# Nanobody mutations at an acidic face of an AlpA family protein

The target, an AlpA family phage regulatory protein, presents a site with mixed chemistry. A helix rich in glutamate lies beside a loop that offers nonpolar side chains and backbone hydrogen-bonding groups. A binder has to cover this surface without leaving carboxylates stripped of water and short of a partner. The binder here is a nanobody (VHH).

Target sequence: MTQSHSQSKKLIPGTEVTSIVGFGRTKLNLLVKAGKFPQPIRFSQNFIRWDLEEVEAWIEEQKATRV

Starting nanobody: QVQLQESGGGLVQPGGSLRLSCAASGFTVNDNMMYWVRQAPEKGLEWVSTILRGSGKAYYKDSVKGRFTVSRDNAKNTLYLQMNSLKPEDAAQYYCAKPKGAGPYRLKSVEGLDYRGQGTQVTVSS

Here is the predicted structure of the unmutated complex.
Amino acid sequence: MTQSHSQSKKLIPGTEVTSIVGFGRTKLNLLVKAGKFPQPIRFSQNFIRWDLEEVEAWIEEQKATRV
Amino acid sequence: QVQLQESGGGLVQPGGSLRLSCAASGFTVNDNMMYWVRQAPEKGLEWVSTILRGSGKAYYKDSVKGRFTVSRDNAKNTLYLQMNSLKPEDAAQYYCAKPKGAGPYRLKSVEGLDYRGQGTQVTVSS
Repeated sequence: MTQSHSQSKKLIPGTEVTSIVGFGRTKLNLLVKAGKFPQPIRFSQNFIRWDLEEVEAWIEEQKATRV
Repeated sequence: QVQLQESGGGLVQPGGSLRLSCAASGFTVNDNMMYWVRQAPEKGLEWVSTILRGSGKAYYKDSVKGRFTVSRDNAKNTLYLQMNSLKPEDAAQYYCAKPKGAGPYRLKSVEGLDYRGQGTQVTVSS
């Protein structure tokens, strides 16, 4: 039986983040290190995820502060 | 210099409403992500809401979603928190805050924020 997925709590991998934001993993990593992108949740060395809502809010910030 | 002055707290019955104000000086509210956080006795700081700069899109802790609304008045350089359908668990000292400097981007956090006011007390009881 398939359960409904909650959109408000989705954790996504880096490959999905890059697809959503439209730039590659190198740029993503640089922005994270610079504190200019949402920080991931690190479960282990090779298992990191982002809060989808935070990524979407970051996009909204970029659109709103474009001058 | 950055200053924040919270006000509008008080005693209300369960189901009541309050509107908190956060008057700011030394910076422009609309140019910053702004936060409401709260602290109840025997609990640490708890994130309540965030409003994005410019657009004004707002985000809320799940337990207050639909009951609380954050807004701002740019002419008065003031942030507001409208609290409806108040519950005993909402009783706390409420603070507004902005991010410190160029710290990490954090939408739903109490860390890395610049707390400059004394807060305003919300008490919910009969």

All structures and binding outcomes below are computed predictions, and none comes from an experiment. Residues are numbered sequentially along each chain, not by an antibody scheme.

In the starting model, the binder's M33 in CDR1 and its L52, R53 and Y59 in CDR2 face the target helix. CDR3 reaches the target loop with P104 and Y105, and the helix with L107 and K108, while framework residue D62 pairs with target K9. Each mutant is made from the running best, initially the starting nanobody, and compared with it. Mutations always refer to the binder.

1. K108→H leaves predicted binding about the same. The CDR3 lysine forms salt bridges with target D51 and E53, whereas histidine hydrogen bonds to target K9 and E53, and binder L107 adds a backbone hydrogen bond to target E54. The new polar contacts plausibly offset the lost ion pairs. The running best keeps K108.

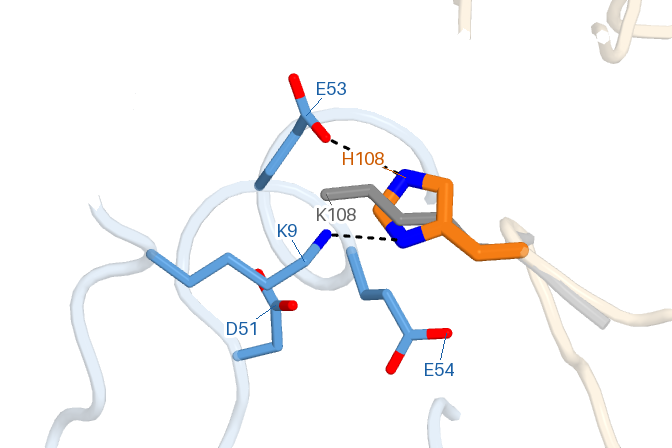
K108→H with the old side chain in gray, the new one in orange, and target K9, D51, E53 and E54 in blue. Only one of the repeated predictions is pictured each time, with dashes for its possible hydrogen bonds; the description keeps to bonds found in a majority of the models.

2. L52→K underperforms in silico and is dropped. In CDR2, leucine rests against A57 and E61 of the target helix. The mutant cannot be placed reliably, so its contacts are unknown. A positive charge might seem a natural match for an acidic helix, but this spot probably prefers a compact nonpolar group against the alanine methyl and the glutamate's carbon chain.

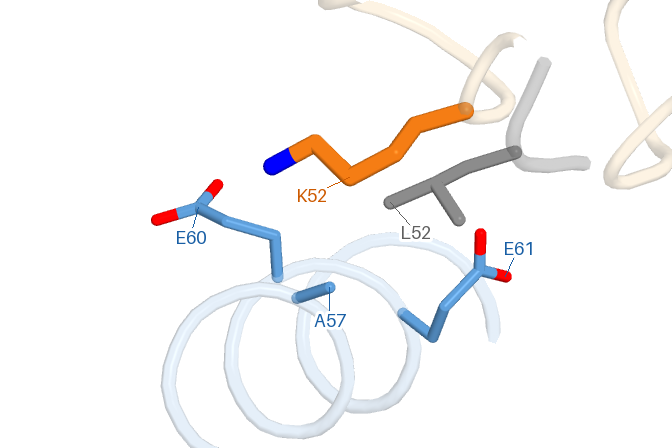
L52→K, shown with target A57, E60 and E61.

3. S55→G is predicted to be tolerated, with no clear change. The CDR2 serine only grazes target A64, and glycine makes no lasting contact. There appears to be little to lose here in this pose, and S55 stays.

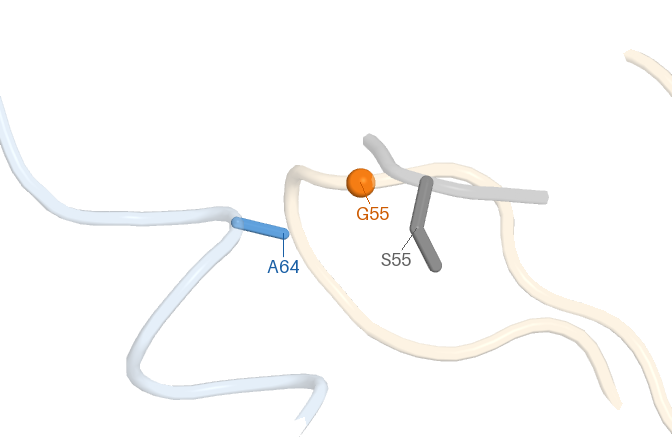
S55→G, shown with target A64.

4. Y59→D/Y105→V is predicted to bind more weakly. In the running best, Y59 lies against target E53 and A57, while Y105 covers target F37, P38 and W58 and shares a main-chain hydrogen bond with target G35. The mutant yields no trustworthy binding geometry. Aspartate brings negative charge toward an acidic helix and valine removes a broad aromatic surface, so either could be responsible. Both tyrosines are retained.

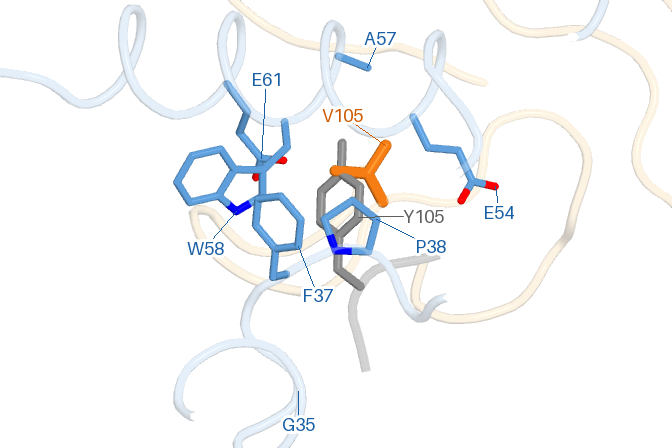
Y105→V, shown with target residues including G35, F37, P38 and W58.

5. P104→F outperforms the running best in silico. Proline touches only target Q39. With phenylalanine the pose shifts, and the residue contacts target F37, P38, E54, A57, W58 and E61, taking over the main-chain hydrogen bond to target G35. Binder Y105 gives up that bond and its contacts with F37 and P38. Meanwhile, binder R106 gains a salt bridge and packing with target E54, plus a hydrogen bond to the backbone of target Q39. The benefit likely reflects both a ring that spans loop and helix and the newly engaged arginine. F104 is carried forward.

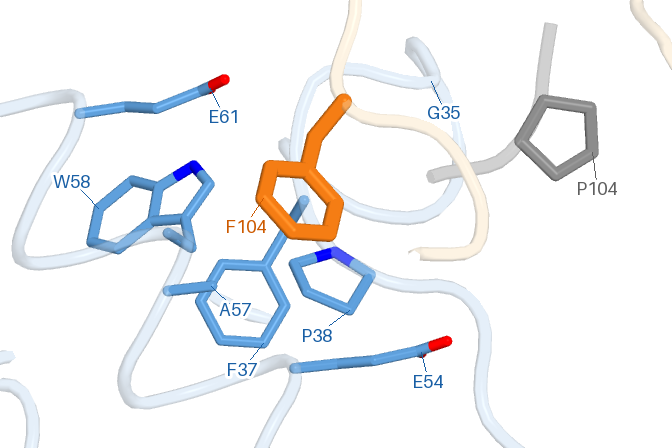
P104→F, with the old binder laid onto the new pose and target residues including F37, P38, A57 and W58.

6. M33→R is expected to enhance affinity. Methionine merely leans on target E61, while arginine keeps that contact and adds a salt bridge. A long side chain with a cationic tip seems well matched to this glutamate. Elsewhere, binder L52 and S55 pick up contacts with target E60, and F104 loses touch with target W58. This mutant becomes the running best.

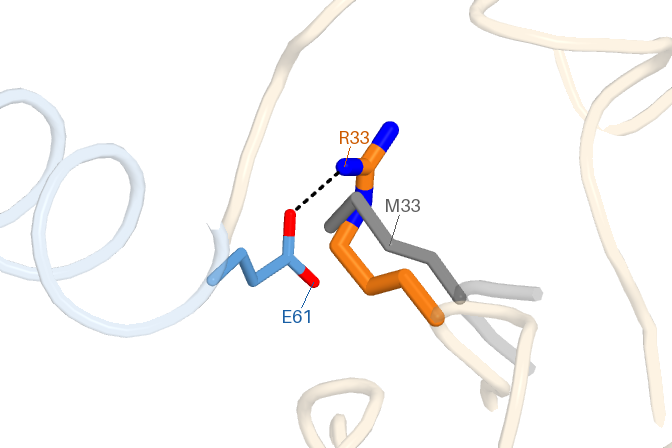
M33→R, shown with target E61.

7. L107→H gives a predicted loss. The CDR3 leucine sits against target E53, E54 and A57, with a backbone hydrogen bond to E54. Histidine touches the same residues but trades that bond for one to E53. Binder R106 also loses its hold on target Q39, although F104 regains target W58. The flat, polar ring may fit the helix less well and unsettle the neighboring arginine. L107 stays.

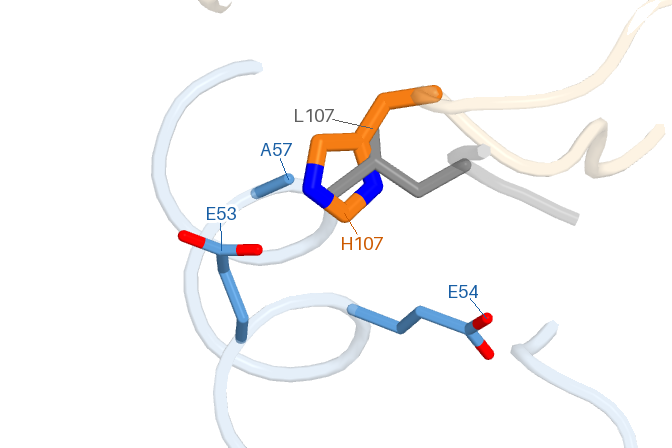
L107→H, shown with target E53, E54 and A57.

8. R33→G/Y59→W is predicted to be damaging. Glycine gives up the salt bridge and packing at target E61, and binder R53 loses its backbone hydrogen bond to the same residue. Tryptophan keeps the tyrosine's contact with target E53, adds a hydrogen bond to it and reaches target A57. The losses around E61 are the likelier cause, though this pair alone cannot establish that. Neither mutation is kept.

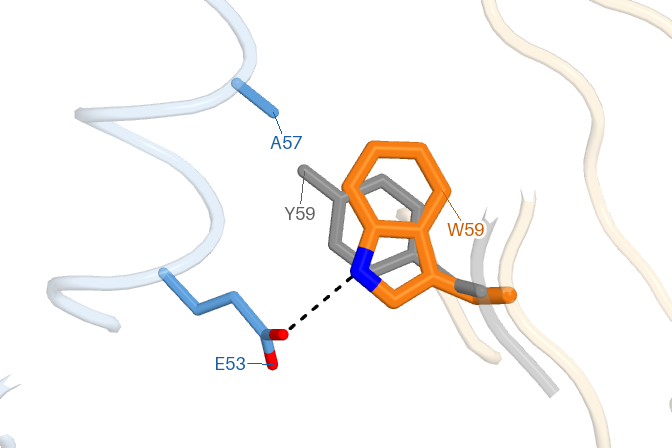
Y59→W, shown with target E53 and A57.

9. R53→S/G103→Y brings a predicted gain. In CDR2, serine replaces the salt bridge to target E61 with a hydrogen bond, preserving the packing and backbone hydrogen bond there. In CDR3, glycine hardly reaches target G35, but tyrosine lies against target K36, F37, P38 and W58. It also pairs its backbone with that of target Q39 and hydrogen bonds to target E61 and Q62. A ring with a polar tip appears to suit this junction of nonpolar surface and polar helix, although the two mutations' shares of the gain are not separated. Both enter the running best.

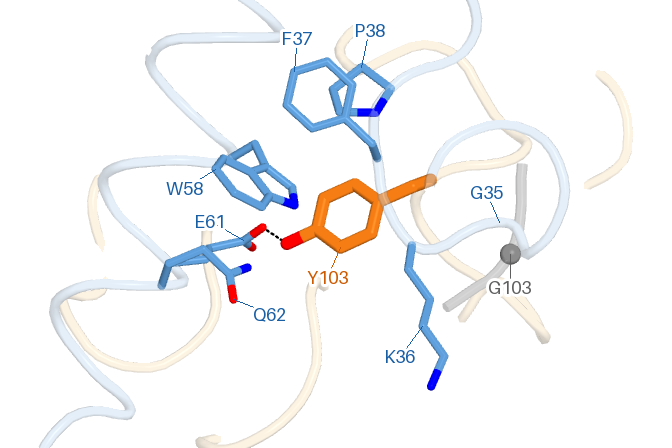
G103→Y, with the old binder laid onto the new pose and target residues including F37, P38, W58, E61 and Q62.

10. R106→Y is expected to reduce affinity. Arginine lies along target Q39 and E54, hydrogen bonding to the backbone of the first and forming a salt bridge with the second. Tyrosine only brushes E54. A rigid, neutral ring apparently cannot reproduce this link between loop and helix, so R106 remains.

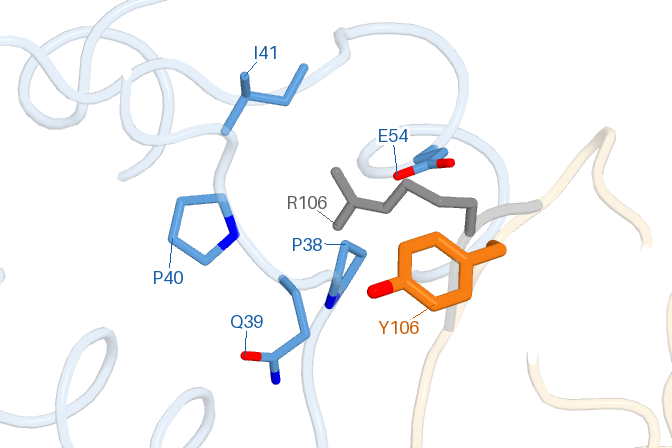
R106→Y, shown with target P38, Q39, P40, I41 and E54.

11. Y59→W, now on its own, makes no appreciable difference in silico. Both rings rest on target E53, and the indole adds a hydrogen bond to it without evident benefit. This points further toward R33→G as the source of the loss in mutant 8, although the background has since changed. The running best keeps Y59.

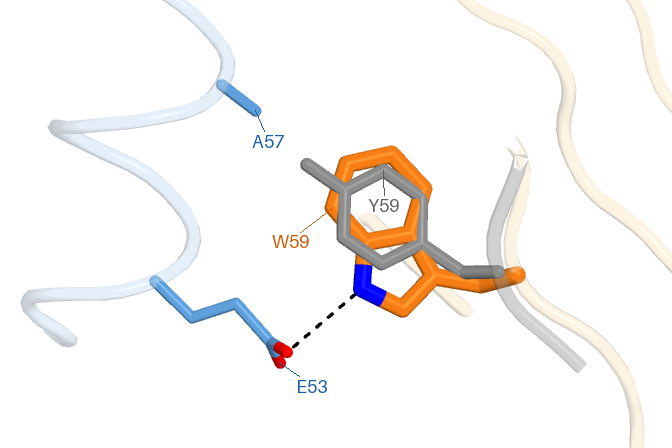
Y59→W as a single mutation, shown with target E53 and A57.

12. F104→P/R106→M underperforms in silico. In the running best, where Y103 covers the target's nonpolar patch, F104 contacts only target G35. Proline loses this and just skims target Q39. Methionine gives up the arginine's bonds to target Q39 and E54, keeping only a faint touch on E54. That loss resembles the one in mutant 10, but the proline may contribute too. The pair is discarded.

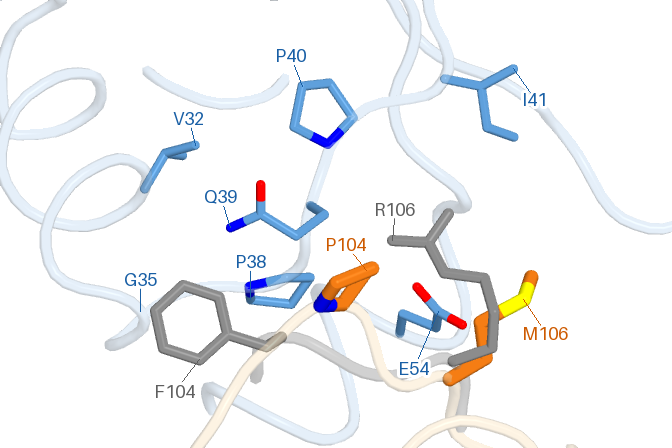
F104→P/R106→M, shown with target residues including G35, Q39 and E54.

13. Y103→A/F104→P is predicted to bind more weakly and is set aside. Alanine makes only glancing contact with target G35, in place of the tyrosine's broad packing and its hydrogen bonds to target Q39, E61 and Q62. Proline rests on target Q39, where phenylalanine rested on G35. Removal of the tyrosine is the larger structural change and probably matters more, though the two effects are not isolated.

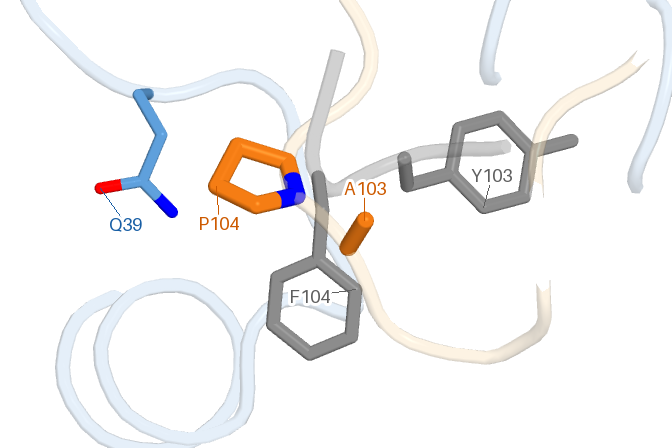
Y103→A/F104→P, shown with target Q39 and the old binder laid onto the new pose.

14. S53→R/R106→E results in a predicted loss. Arginine at 53 recovers its salt bridge to target E61, and binder Y59 and Y105 gain contacts with target A57 and K36, respectively. Glutamate at 106, however, loses the bond to target Q39 and scarcely meets target E54, whose charge it now shares. The charge reversal is a plausible cause, while the separate effect of R53 is unknown. Neither mutation is carried forward.

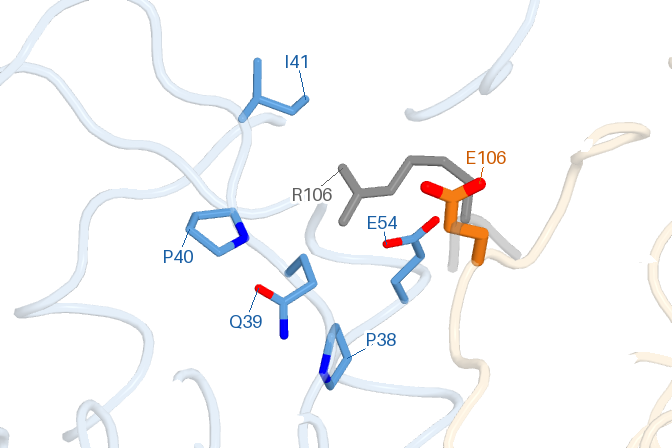
R106→E, shown with target P38, Q39, P40, I41 and E54.

15. L52→F is predicted to be severely damaging. Leucine now fits against target A57, E60 and E61, and with phenylalanine no dependable pose emerges. Taken with the lysine in mutant 2, this suggests that the position needs the size and shape of leucine as well as its nonpolar character. L52 is retained.

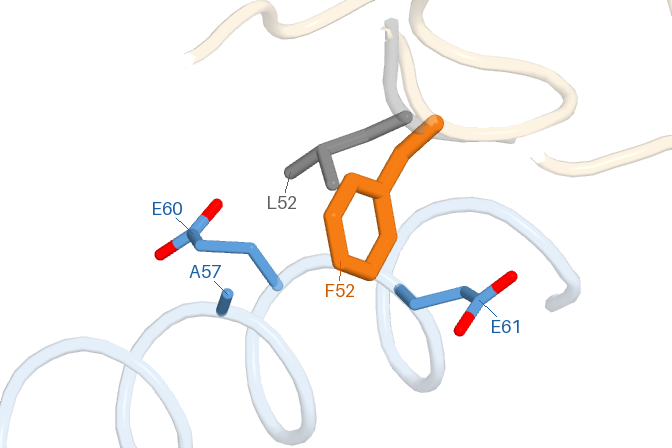
L52→F, shown with target A57, E60 and E61.

16. Y103→W is expected to lower affinity. Tryptophan contacts only target G35, abandoning the tyrosine's packing on target K36, F37, P38 and W58 along with its hydrogen bonds. Binder Y105 picks up K36, which does not make up the difference. The indole may be too bulky for the tyrosine's place, and it lacks the hydroxyl. Y103 stays.

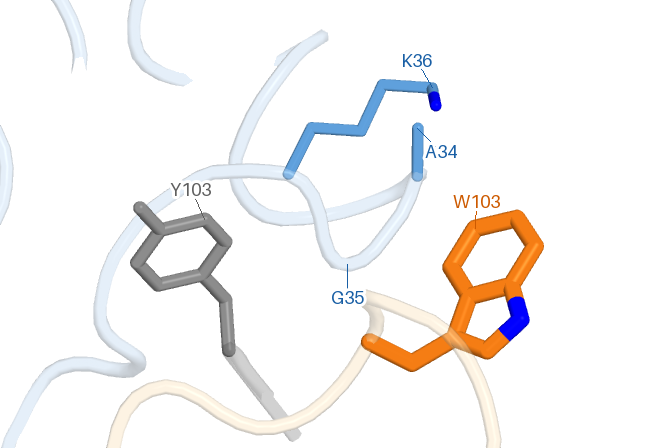
Y103→W, shown with target A34, G35 and K36 and the old binder laid onto the new pose.

17. R33→Y produces a large predicted loss. Tyrosine touches target E61 and hydrogen bonds to it, but the salt bridge is gone, and binder L52 loses target E60. Binder G54 and S55 gain backbone hydrogen bonds to E61, and F104 gains contact with target P38. A preference for positive charge fits the results with methionine, glycine and tyrosine here, but the contacts do not explain why this loss is so great. R33 is kept.

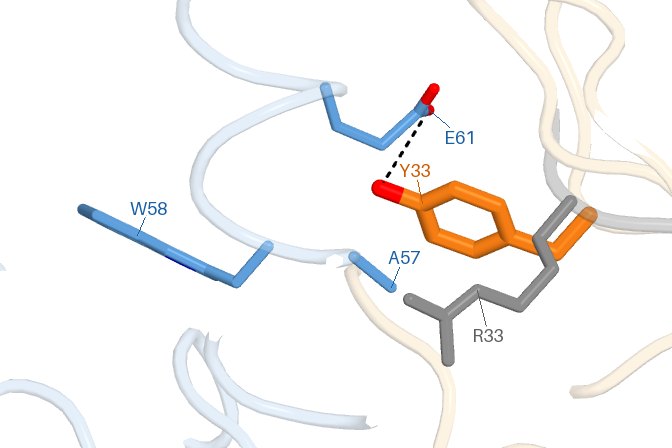
R33→Y, shown with target A57, W58 and E61.

18. R106→T underperforms in silico. Threonine still meets target E54 but forms neither the salt bridge nor the hydrogen bond to the backbone of target Q39. Binder F104 gains a contact with Q39 that does not compensate. As with the other replacements at 106, the likely deficit is a positive, hydrogen-bonding tip on a long chain. The running best is unchanged.

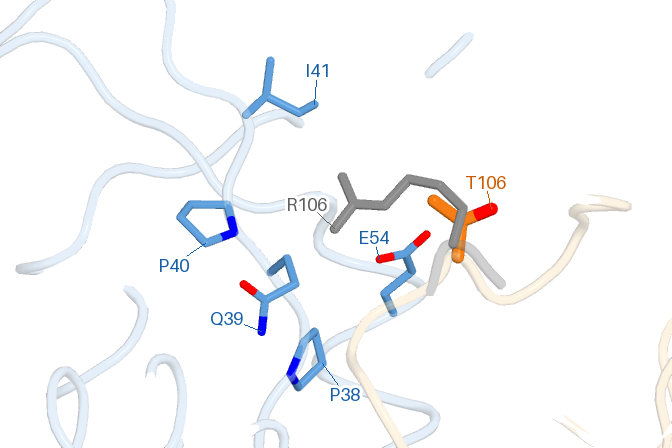
R106→T, shown with target P38, Q39, P40, I41 and E54.

The best design overall is mutant 9, which carries M33→R/R53→S/G103→Y/P104→F. It is predicted to bind far more tightly than the starting nanobody, and its modelled interface is moderately confident.

Final nanobody: QVQLQESGGGLVQPGGSLRLSCAASGFTVNDNRMYWVRQAPEKGLEWVSTILSGSGKAYYKDSVKGRFTVSRDNAKNTLYLQMNSLKPEDAAQYYCAKPKGAYFYRLKSVEGLDYRGQGTQVTVSS

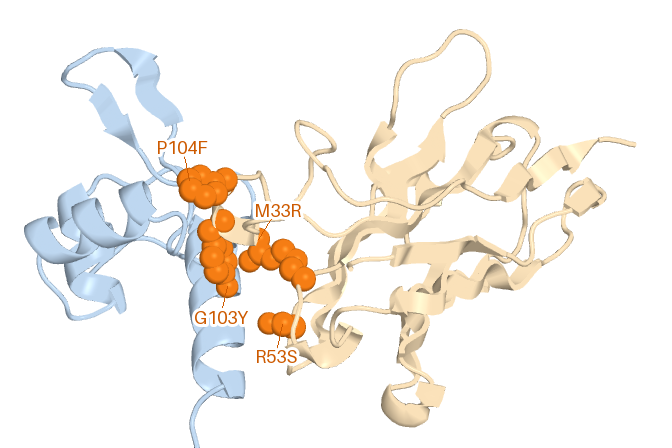
The whole final complex, with the target in pale blue, the binder in pale orange and the side chains that differ from the start as orange spheres.

Along the target helix, the predictions favor positive charge at particular positions. Binder R33 pairs with target E61, and binder R106 links target E54 to the backbone of Q39. Beside these, they favor leucines at binder positions 52 and 107, which cover target A57 and the neighboring glutamates. A serine at binder position 53 is enough to hydrogen bond to target E61.

Where loop meets helix, the favored residue is tyrosine at binder position 103, covering target F37, P38 and W58 while bonding to Q39, E61 and Q62. Phenylalanine is favored over proline at 104, though it ends up contacting only target G35. Binder positions 55, 59 and 108 look more permissive, accepting glycine, tryptophan and histidine, respectively, in the backgrounds tried.

The predictions argue against removing either key arginine, placing lysine or phenylalanine at 52 or histidine at 107, and exchanging Y103 for a larger ring or, probably, a small residue. Extra hydrogen bonds or bulk do not reliably help: in these models, the target rewards side chains whose charge, reach and shape match the patch in front of them.